Biochemist: Which surface of the target does this minibinder cover?

Structural biologist: A mostly helical patch on Drosophila guanine nucleotide-releasing factor 2 (C3G), where aromatic and aliphatic side chains lie among charged ones. Everything said here about binding comes from computed structures and rankings, not measurements.

Biochemist: The target sequence is KSLEIAEQMTLLDAELFTKIEIPEVLLFAKDQCEEKSPNLNKFTEHFNKMSYWARSKILRLQDAKEREKHVNKFIKIMKHLRKMNNYNSYLALLSALDSGPIRRLEWQKGITEEVRSFCALIDSSSSFRAYRQALAETNPPCIPYIGLILQDLTFVHVGNQDYLSKGVINFSKRWQQYNIIDNMKRFKKCAYPFRRNERIIRFFDNFKDFMGEEEMWQISEKIKPR

The starting binder is SPEIQDKLRELKERLEQLEKELRELSKDPNDEAIEFLKWAIQMLDQAIQRLQNGDPEAIRLLKLALEWIEIALEFDPNDERIKKLADELERIADELSRILKQ

Backbone model:
């Protein structure tokens, strides 16, 4: 059932998200050294695995109608994820449906239009304006897109000097960092009220069963030759 | 209020003493927690100055100081010297918060 699947995906995301410590995020934004951000790394890896897992579930199906059924199920799951404010899993699944190997396959017009509609939320062309507006209106519980948090902190670090002159702290930089961190901490503190369903969790198998990029392209090209 | 101004002057003197203690600890320019506490001291000093002039920006500076004190503790949770200085700074922040609520 799509709602239960979305709830369990959200529980897994939340477990990893709440373990991320603020020093990890600040240090990664400063020097991008993965050695100092192990919990952040696990969360980012989880995002990527989920996306590749979804792509693989679709591409492994030989029958076109079965592929359409699975895409429609992922669309239903994404709608539930959006309603429960899990933007991170929502984006992971969207990136799968909008990936080259998947997007190039010919889908029914309704599917294509829904994916295009979903892409509007995360459109990067105005610095993720639609997403930022949605997030600003969102109350906990929520799992934000970690990639944008990291991007914002990186831009604040690179784009601002620590000191305006000798001994004069750049308070504007510290305010910008604080606002990003405070918002993240607000979401880390509020738990989702879902109960674990071990049968569904075992079905996910930590999203580790996925194909590599080369294999996915080869299968996509077999389905629809250039 | 003369009583509030006297209290703020006392808090400023306590900050100056903590800043001296922090300098004695700051032998390593790459110690993140110490640097963050230096920032918090300046934020609290600015909060006092703004409060002395009736400037509501003191509230935002107080919030900023408390956040960076907490971050410093997260970077070095087991360093008793950092914890002691952070605790003293938090006490000053708490006293400033009480004055702001008046």
């Amino acid at each position: 059932k799509s709602l239960e699947i979305a709830e369990q995906m959200t529980l897994l995301d939340a477990e990893l998200f709440t373990k991320i410590e603020i020093p990890e995020v600040l240090l990664f934004a400063k020097d991008q050294c993965e050695e100092k951000s192990p919990n952040l790394n696990k969360f980012t890896e989880h995002f990527n695995k989920m996306s590749y897992w979804a792509r693989s579930k679709i591409l492994r199906l030989q029958d076109a109608k079965e592929r359409e059924k699975h895409v429609n199920k992922f669309i239903k799951i994404m709608k539930h994820l959006r309603k429960m404010n899990n933007y991170n899993s929502y984006l992971a699944l969207l990136s799968a449906l909008d990936s080259g190997p998947i997007r190039r396959l010919e889908w029914q017009k309704g599917i294509t239009e829904e994916v295009r509609s979903f892409c509007a939320l995360i459109d990067s062309s105005s610095s993720f304006r639609a997403y930022r507006q949605a997030l600003a209106e969102t109350n906990p519980p929520c799992i934000p897109y970690i990639g944008l948090i990291l991007q914002d902190l990186t831009f604040v670090h690179v784009g601002n000097q620590d000191y305006l002159s000798k001994g004069v702290i750049n308070f504007s930089k510290r305010w910008q960092q604080y606002n990003i961190i405070d918002n993240m901490k607000r979401f880390k503190k509020c738990a989702y009220p879902f109960r674990r369903n071990e049968r569904i969790i075992r079905f996910f198998d930590n999203f580790k069963d996925f194909m590599g990029e080369e294999e996915m392209w080869q299968i996509s090209e077999k389905i629809k030759p250039r | 209020s003369p009583e509030i101004q006297d209290k703020l002057r006392e808090l400023k003197e306590r900050l100056e003493q903590l800043e001296k203690e922090l300098r004695e600890l700051s032998k390593d320019p790459n110690d993140e927690a110490i640097e963050f506490l230096k920032w918090a001291i300046q934020m609290l000093d600015q909060a006092i100055q703004r409060l002395q002039n009736g400037d509501p920006e003191a509230i935002r500076l107080l919030k900023l100081a408390l956040e960076w004190i907490e971050i410093a503790l997260e970077f070095d949770p087991n360093d008793e010297r950092i914890k002691k200085l952070a605790d003293e700074l938090e006490r000053i922040a708490d006293e400033l918060s009480r004055i702001l609520k008046q």

How do they meet?

Structural biologist: Binder helix 2 lays W39, Q42, M43 and Q46 across target I169, F171 and R174. Helix 3 covers target W175 and Y178 and extends to P23, L26 and L27.

Biochemist: The first variant changes the binder's Q to L at position 42 and E to L at position 67. What happens?

Structural biologist: Predicted binding is unchanged, so neither is kept. Position 42 touches target I169 either way. Position 67 trades a salt bridge with target K185 for packing against I181 and K185, perhaps an even exchange.

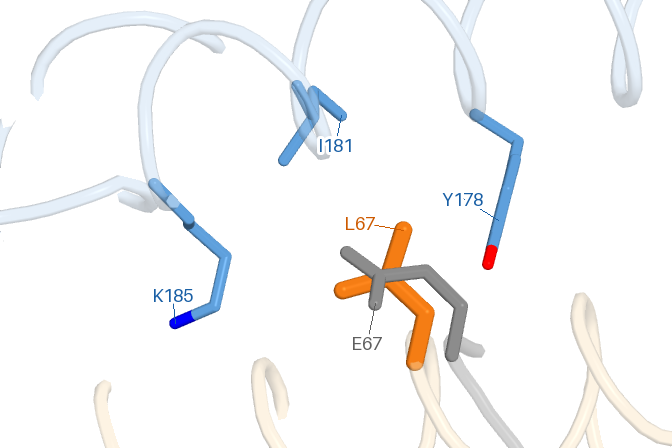
E to L at position 67, with the old side chain gray, the new one orange, and target Y178, I181 and K185 blue. Only one of the repeated predictions is pictured each time, with dashes for its possible hydrogen bonds; only those that persist from model to model count as bonds in the text.

Biochemist: And K to Y at position 63?

Structural biologist: It ranks lower. The lysine, on helix 3, grazes target Y178, whereas tyrosine finds no stable partner. The binder also loses polar links to target K30 and Y163.

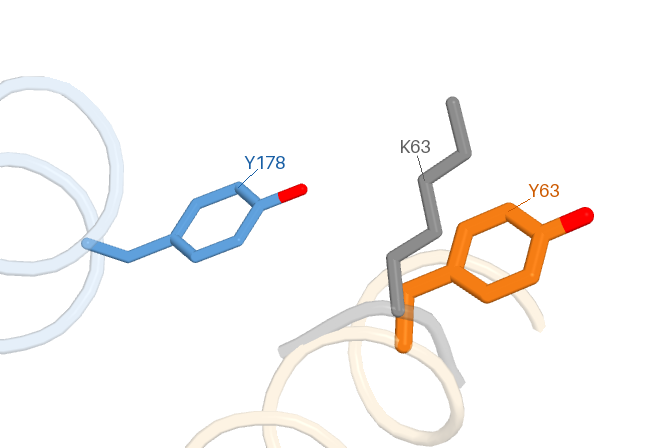
K to Y at position 63, with target Y178.

Biochemist: What if that mutation accompanies Q to E at position 42?

Structural biologist: The pair is expected to hurt, so the starting design stays. Binder E42 still meets target I169, but Y63 again lacks a partner, and the same polar links disappear.

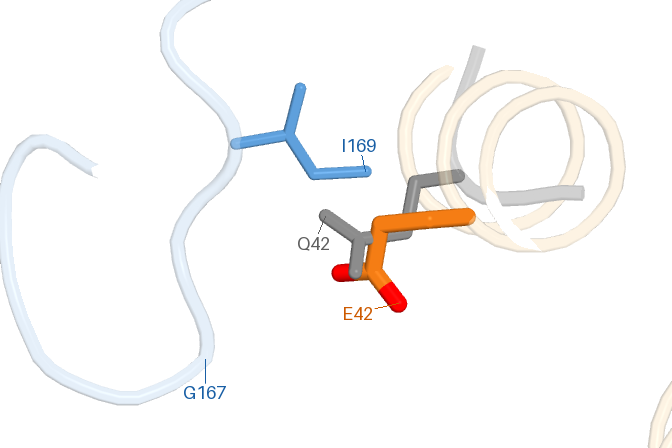
Q to E at position 42, with target G167 and I169.

Biochemist: How about L to V at position 64 with W to T at position 68?

Structural biologist: Predicted binding is improved, making this the best design so far. Both smaller helix 3 residues let go of target R174, and T68 only brushes target Y178. The binder shifts, and its E32 forms a salt bridge with R174, so the new placement may explain the gain.

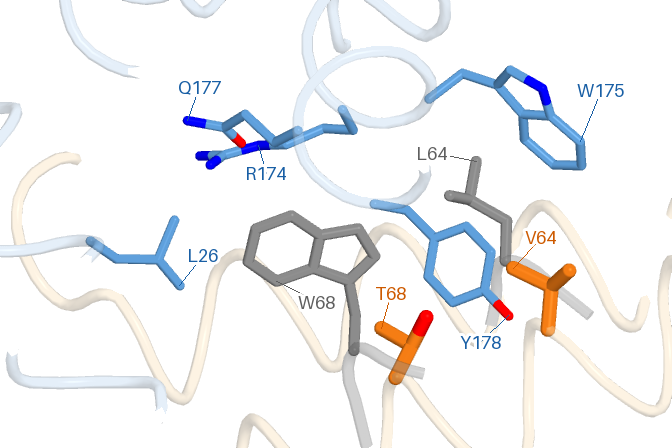
L to V at position 64 and W to T at position 68, with target L26, R174 and Y178.

Biochemist: Next come V to L at position 64, T to W at position 68, D to N at position 76 and L to F at position 85.

Structural biologist: That ranks far lower. Binder W68 regains target L26 and Q177, but the binder moves again and loses the bridge to R174. Positions 76 and 85 make no lasting target contact, though indirect effects remain possible.

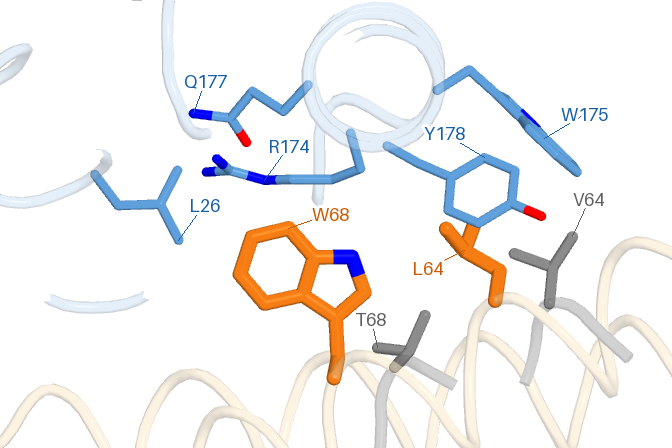
V to L at position 64 and T to W at position 68, with target L26, Q177 and Y178.

Biochemist: What about Q to E at position 42, M to F at position 43 and T to W at position 68?

Structural biologist: This ranks slightly higher and becomes the best design so far. Position 42 moves from target I169 to F171, and position 43 adds target R174 and W175. Tryptophan spans target L26, R174 and Q177. Broader aromatic packing plausibly helps, but no mutation is isolated.

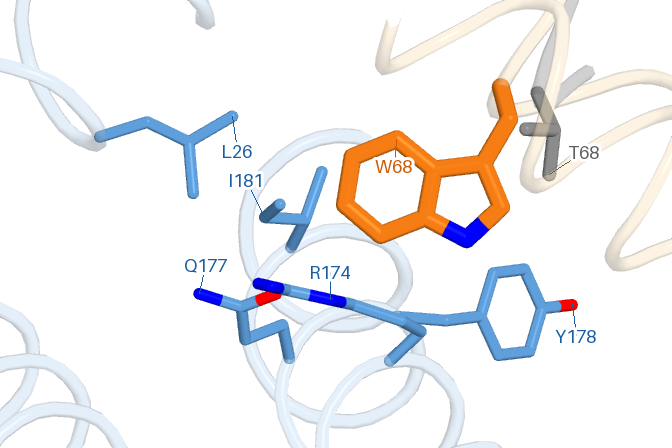
T to W at position 68, with target L26, R174 and Q177.

Biochemist: Then F to M at position 36, F to M at position 43 and V to L at position 64?

Structural biologist: Predicted binding holds level, and they aren't kept. Position 43 releases target W175 as position 64 picks it up, possibly compensating. Binder M36 only skims target L26.

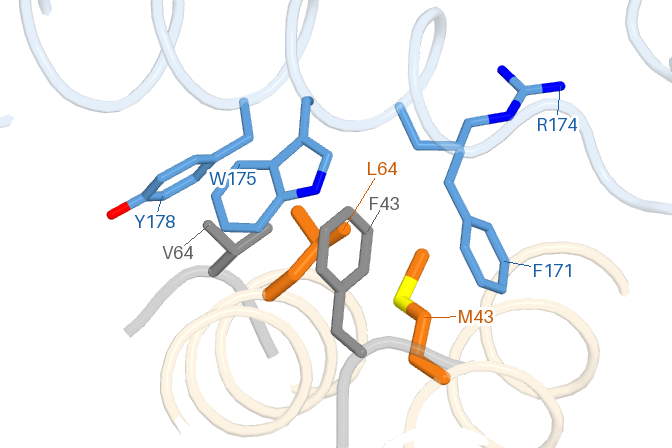
F to M at position 43 and V to L at position 64, with target F171, W175 and Y178.

Biochemist: Consider F to V at position 43, Q to F at position 46, V to L at position 64, E to L at position 67 and E to A at position 74.

Structural biologist: Predicted binding is greatly reduced. The binder repositions, and its residues 42, 43 and 46 all leave target F171. Valine may be too short to anchor helix 2, although five simultaneous mutations obscure the cause.

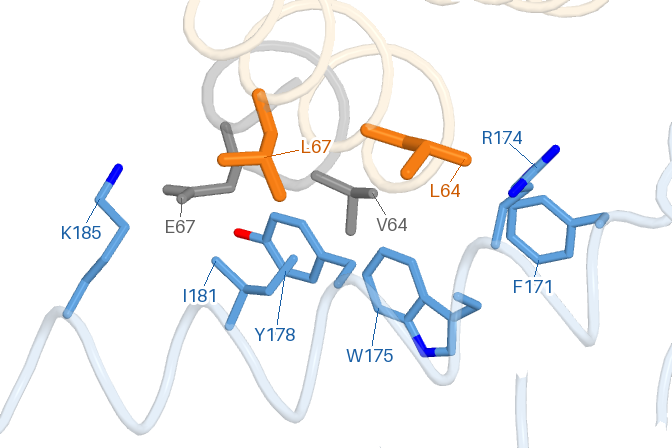
E to L at position 67 and V to L at position 64, with target F171, Y178 and I181.

Biochemist: And E to Y at position 32, F to M at position 36, F to M at position 43, V to L at position 64 and E to L at position 67?

Structural biologist: Together they are expected to help slightly, and all are carried forward. Binder Y32 keeps target L27 and replaces a salt bridge to K30 with a hydrogen bond. Binder L64 adds target R174 and W175. Position 67 gives up its bridge to target K185, but gains I181 and no longer puts a negative charge near D182. Any of these might contribute.

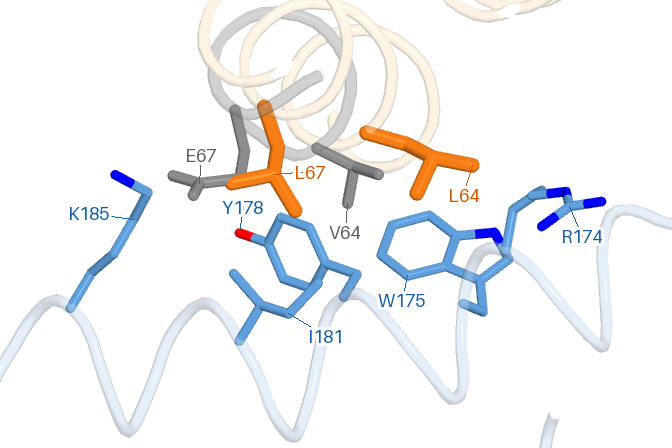
E to L at position 67 and V to L at position 64, with target W175, Y178, I181 and K185.

Biochemist: What follows from Y to E at position 32, M to F at position 43 and N to R at position 78?

Structural biologist: The ranking hardly moves, so none is adopted. Position 32 loses its hydrogen bond to target K30, and position 43 swaps target F171 for I169. Position 78, in a loop, doesn't engage the target.

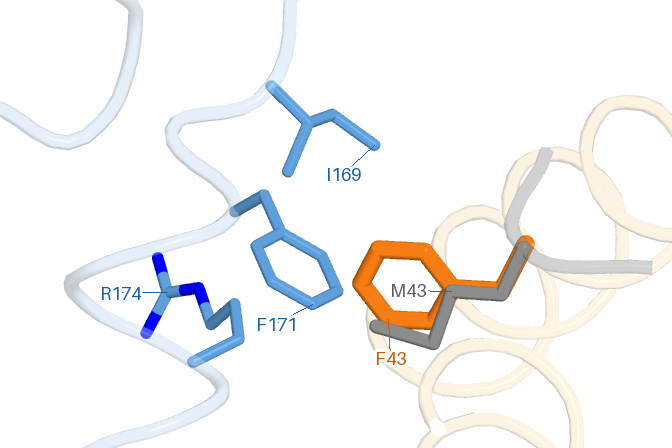
M to F at position 43, with target I169, F171 and R174.

Biochemist: Suppose M to F at position 43 comes with D to N at position 76?

Structural biologist: Predicted binding is unchanged, and the best design so far stands. Phenylalanine adds target I169 while keeping F171 and R174, without evident benefit. Loop position 76 stays out of the interface.

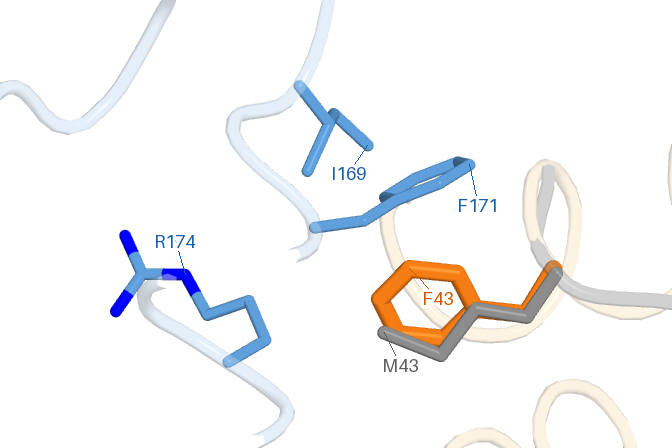
M to F at position 43, beside target I169, F171 and R174.

Biochemist: How does Y to E at position 32 fare with E to L at position 42?

Structural biologist: It ranks lower, even though binder E32 forms a salt bridge with target K30. Leucine retains target I169 but loses F171. That loss or the missing tyrosine ring could be responsible.

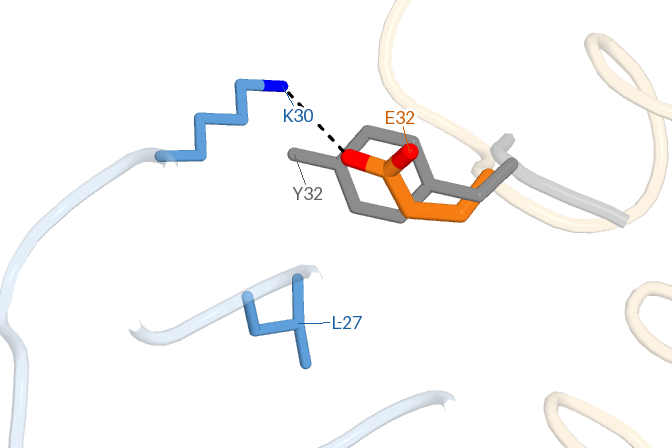
Y to E at position 32, with target L27 and K30.

Biochemist: And Y to E at position 32 with K to Y at position 63?

Structural biologist: Predicted binding is reduced. Glutamate scarcely reaches target L27 and K30, and binder L67 loses target I181 and K185. Binder Y63 rests on target Y178 as lysine did, so its own contacts don't explain the drop.

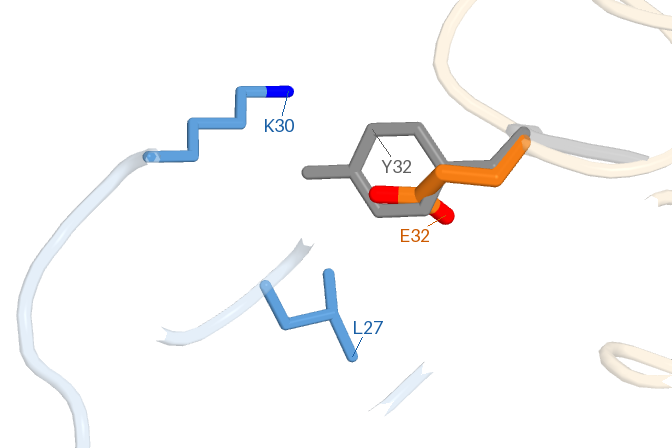
Y to E at position 32, beside target L27 and K30.

Biochemist: What does M to F at position 43 do alone?

Structural biologist: It ranks about the same, so methionine stays. The ring keeps target R174 and exchanges F171 for I169, while binder R60 and L64 take up F171, perhaps offsetting the loss.

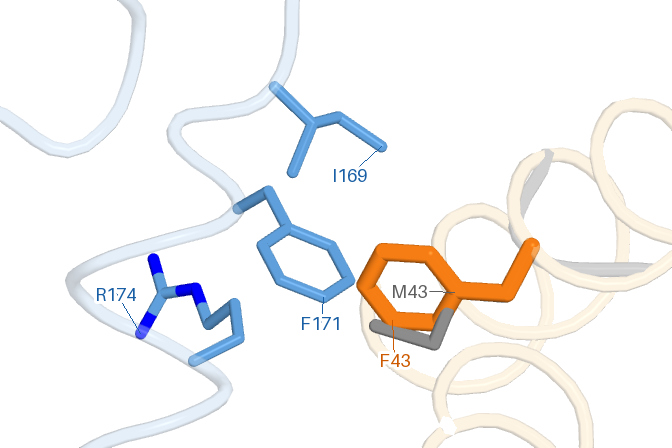
M to F at position 43, near target I169, F171 and R174.

Biochemist: Which design comes out best overall?

Structural biologist: The one that differs from the start by Y32, M36, E42 and L67. It ranks far higher than the start, with moderate confidence in its predicted interface.

Its sequence is SPEIQDKLRELKERLEQLEKELRELSKDPNDYAIEMLKWAIEMLDQAIQRLQNGDPEAIRLLKLALLWIEIALEFDPNDERIKKLADELERIADELSRILKQ

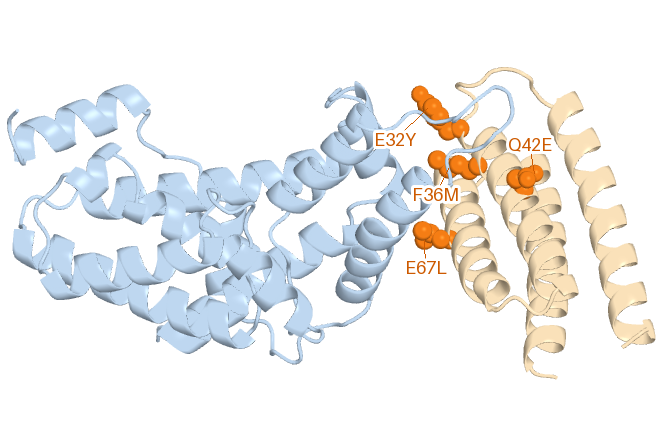
The final complex, with the target pale blue, the binder pale orange and side chains that differ from the start as orange spheres.

Biochemist: So what does this target want from a binder?

Structural biologist: The predictions favor broad nonpolar packing with polar edges. On helix 2, binder W39 and either methionine or phenylalanine at 43 cover target I169, F171 and R174. On helix 3, binder L64, L67 and W68 cover target W175, Y178, I181 and L26, although smaller residues at 64 and 68 also suit a shifted arrangement. Binder I71 and F75 continue the packing over target I22, P23 and L27.

At the edges, the favored design has tyrosine at 32 against target K30, glutamate at 42, and glutamates at 70 and 74 pairing with target K185. Its four mutations are supported only in combination. The predictions disfavor tyrosine at 63 and combinations that pull helix 2 off target F171.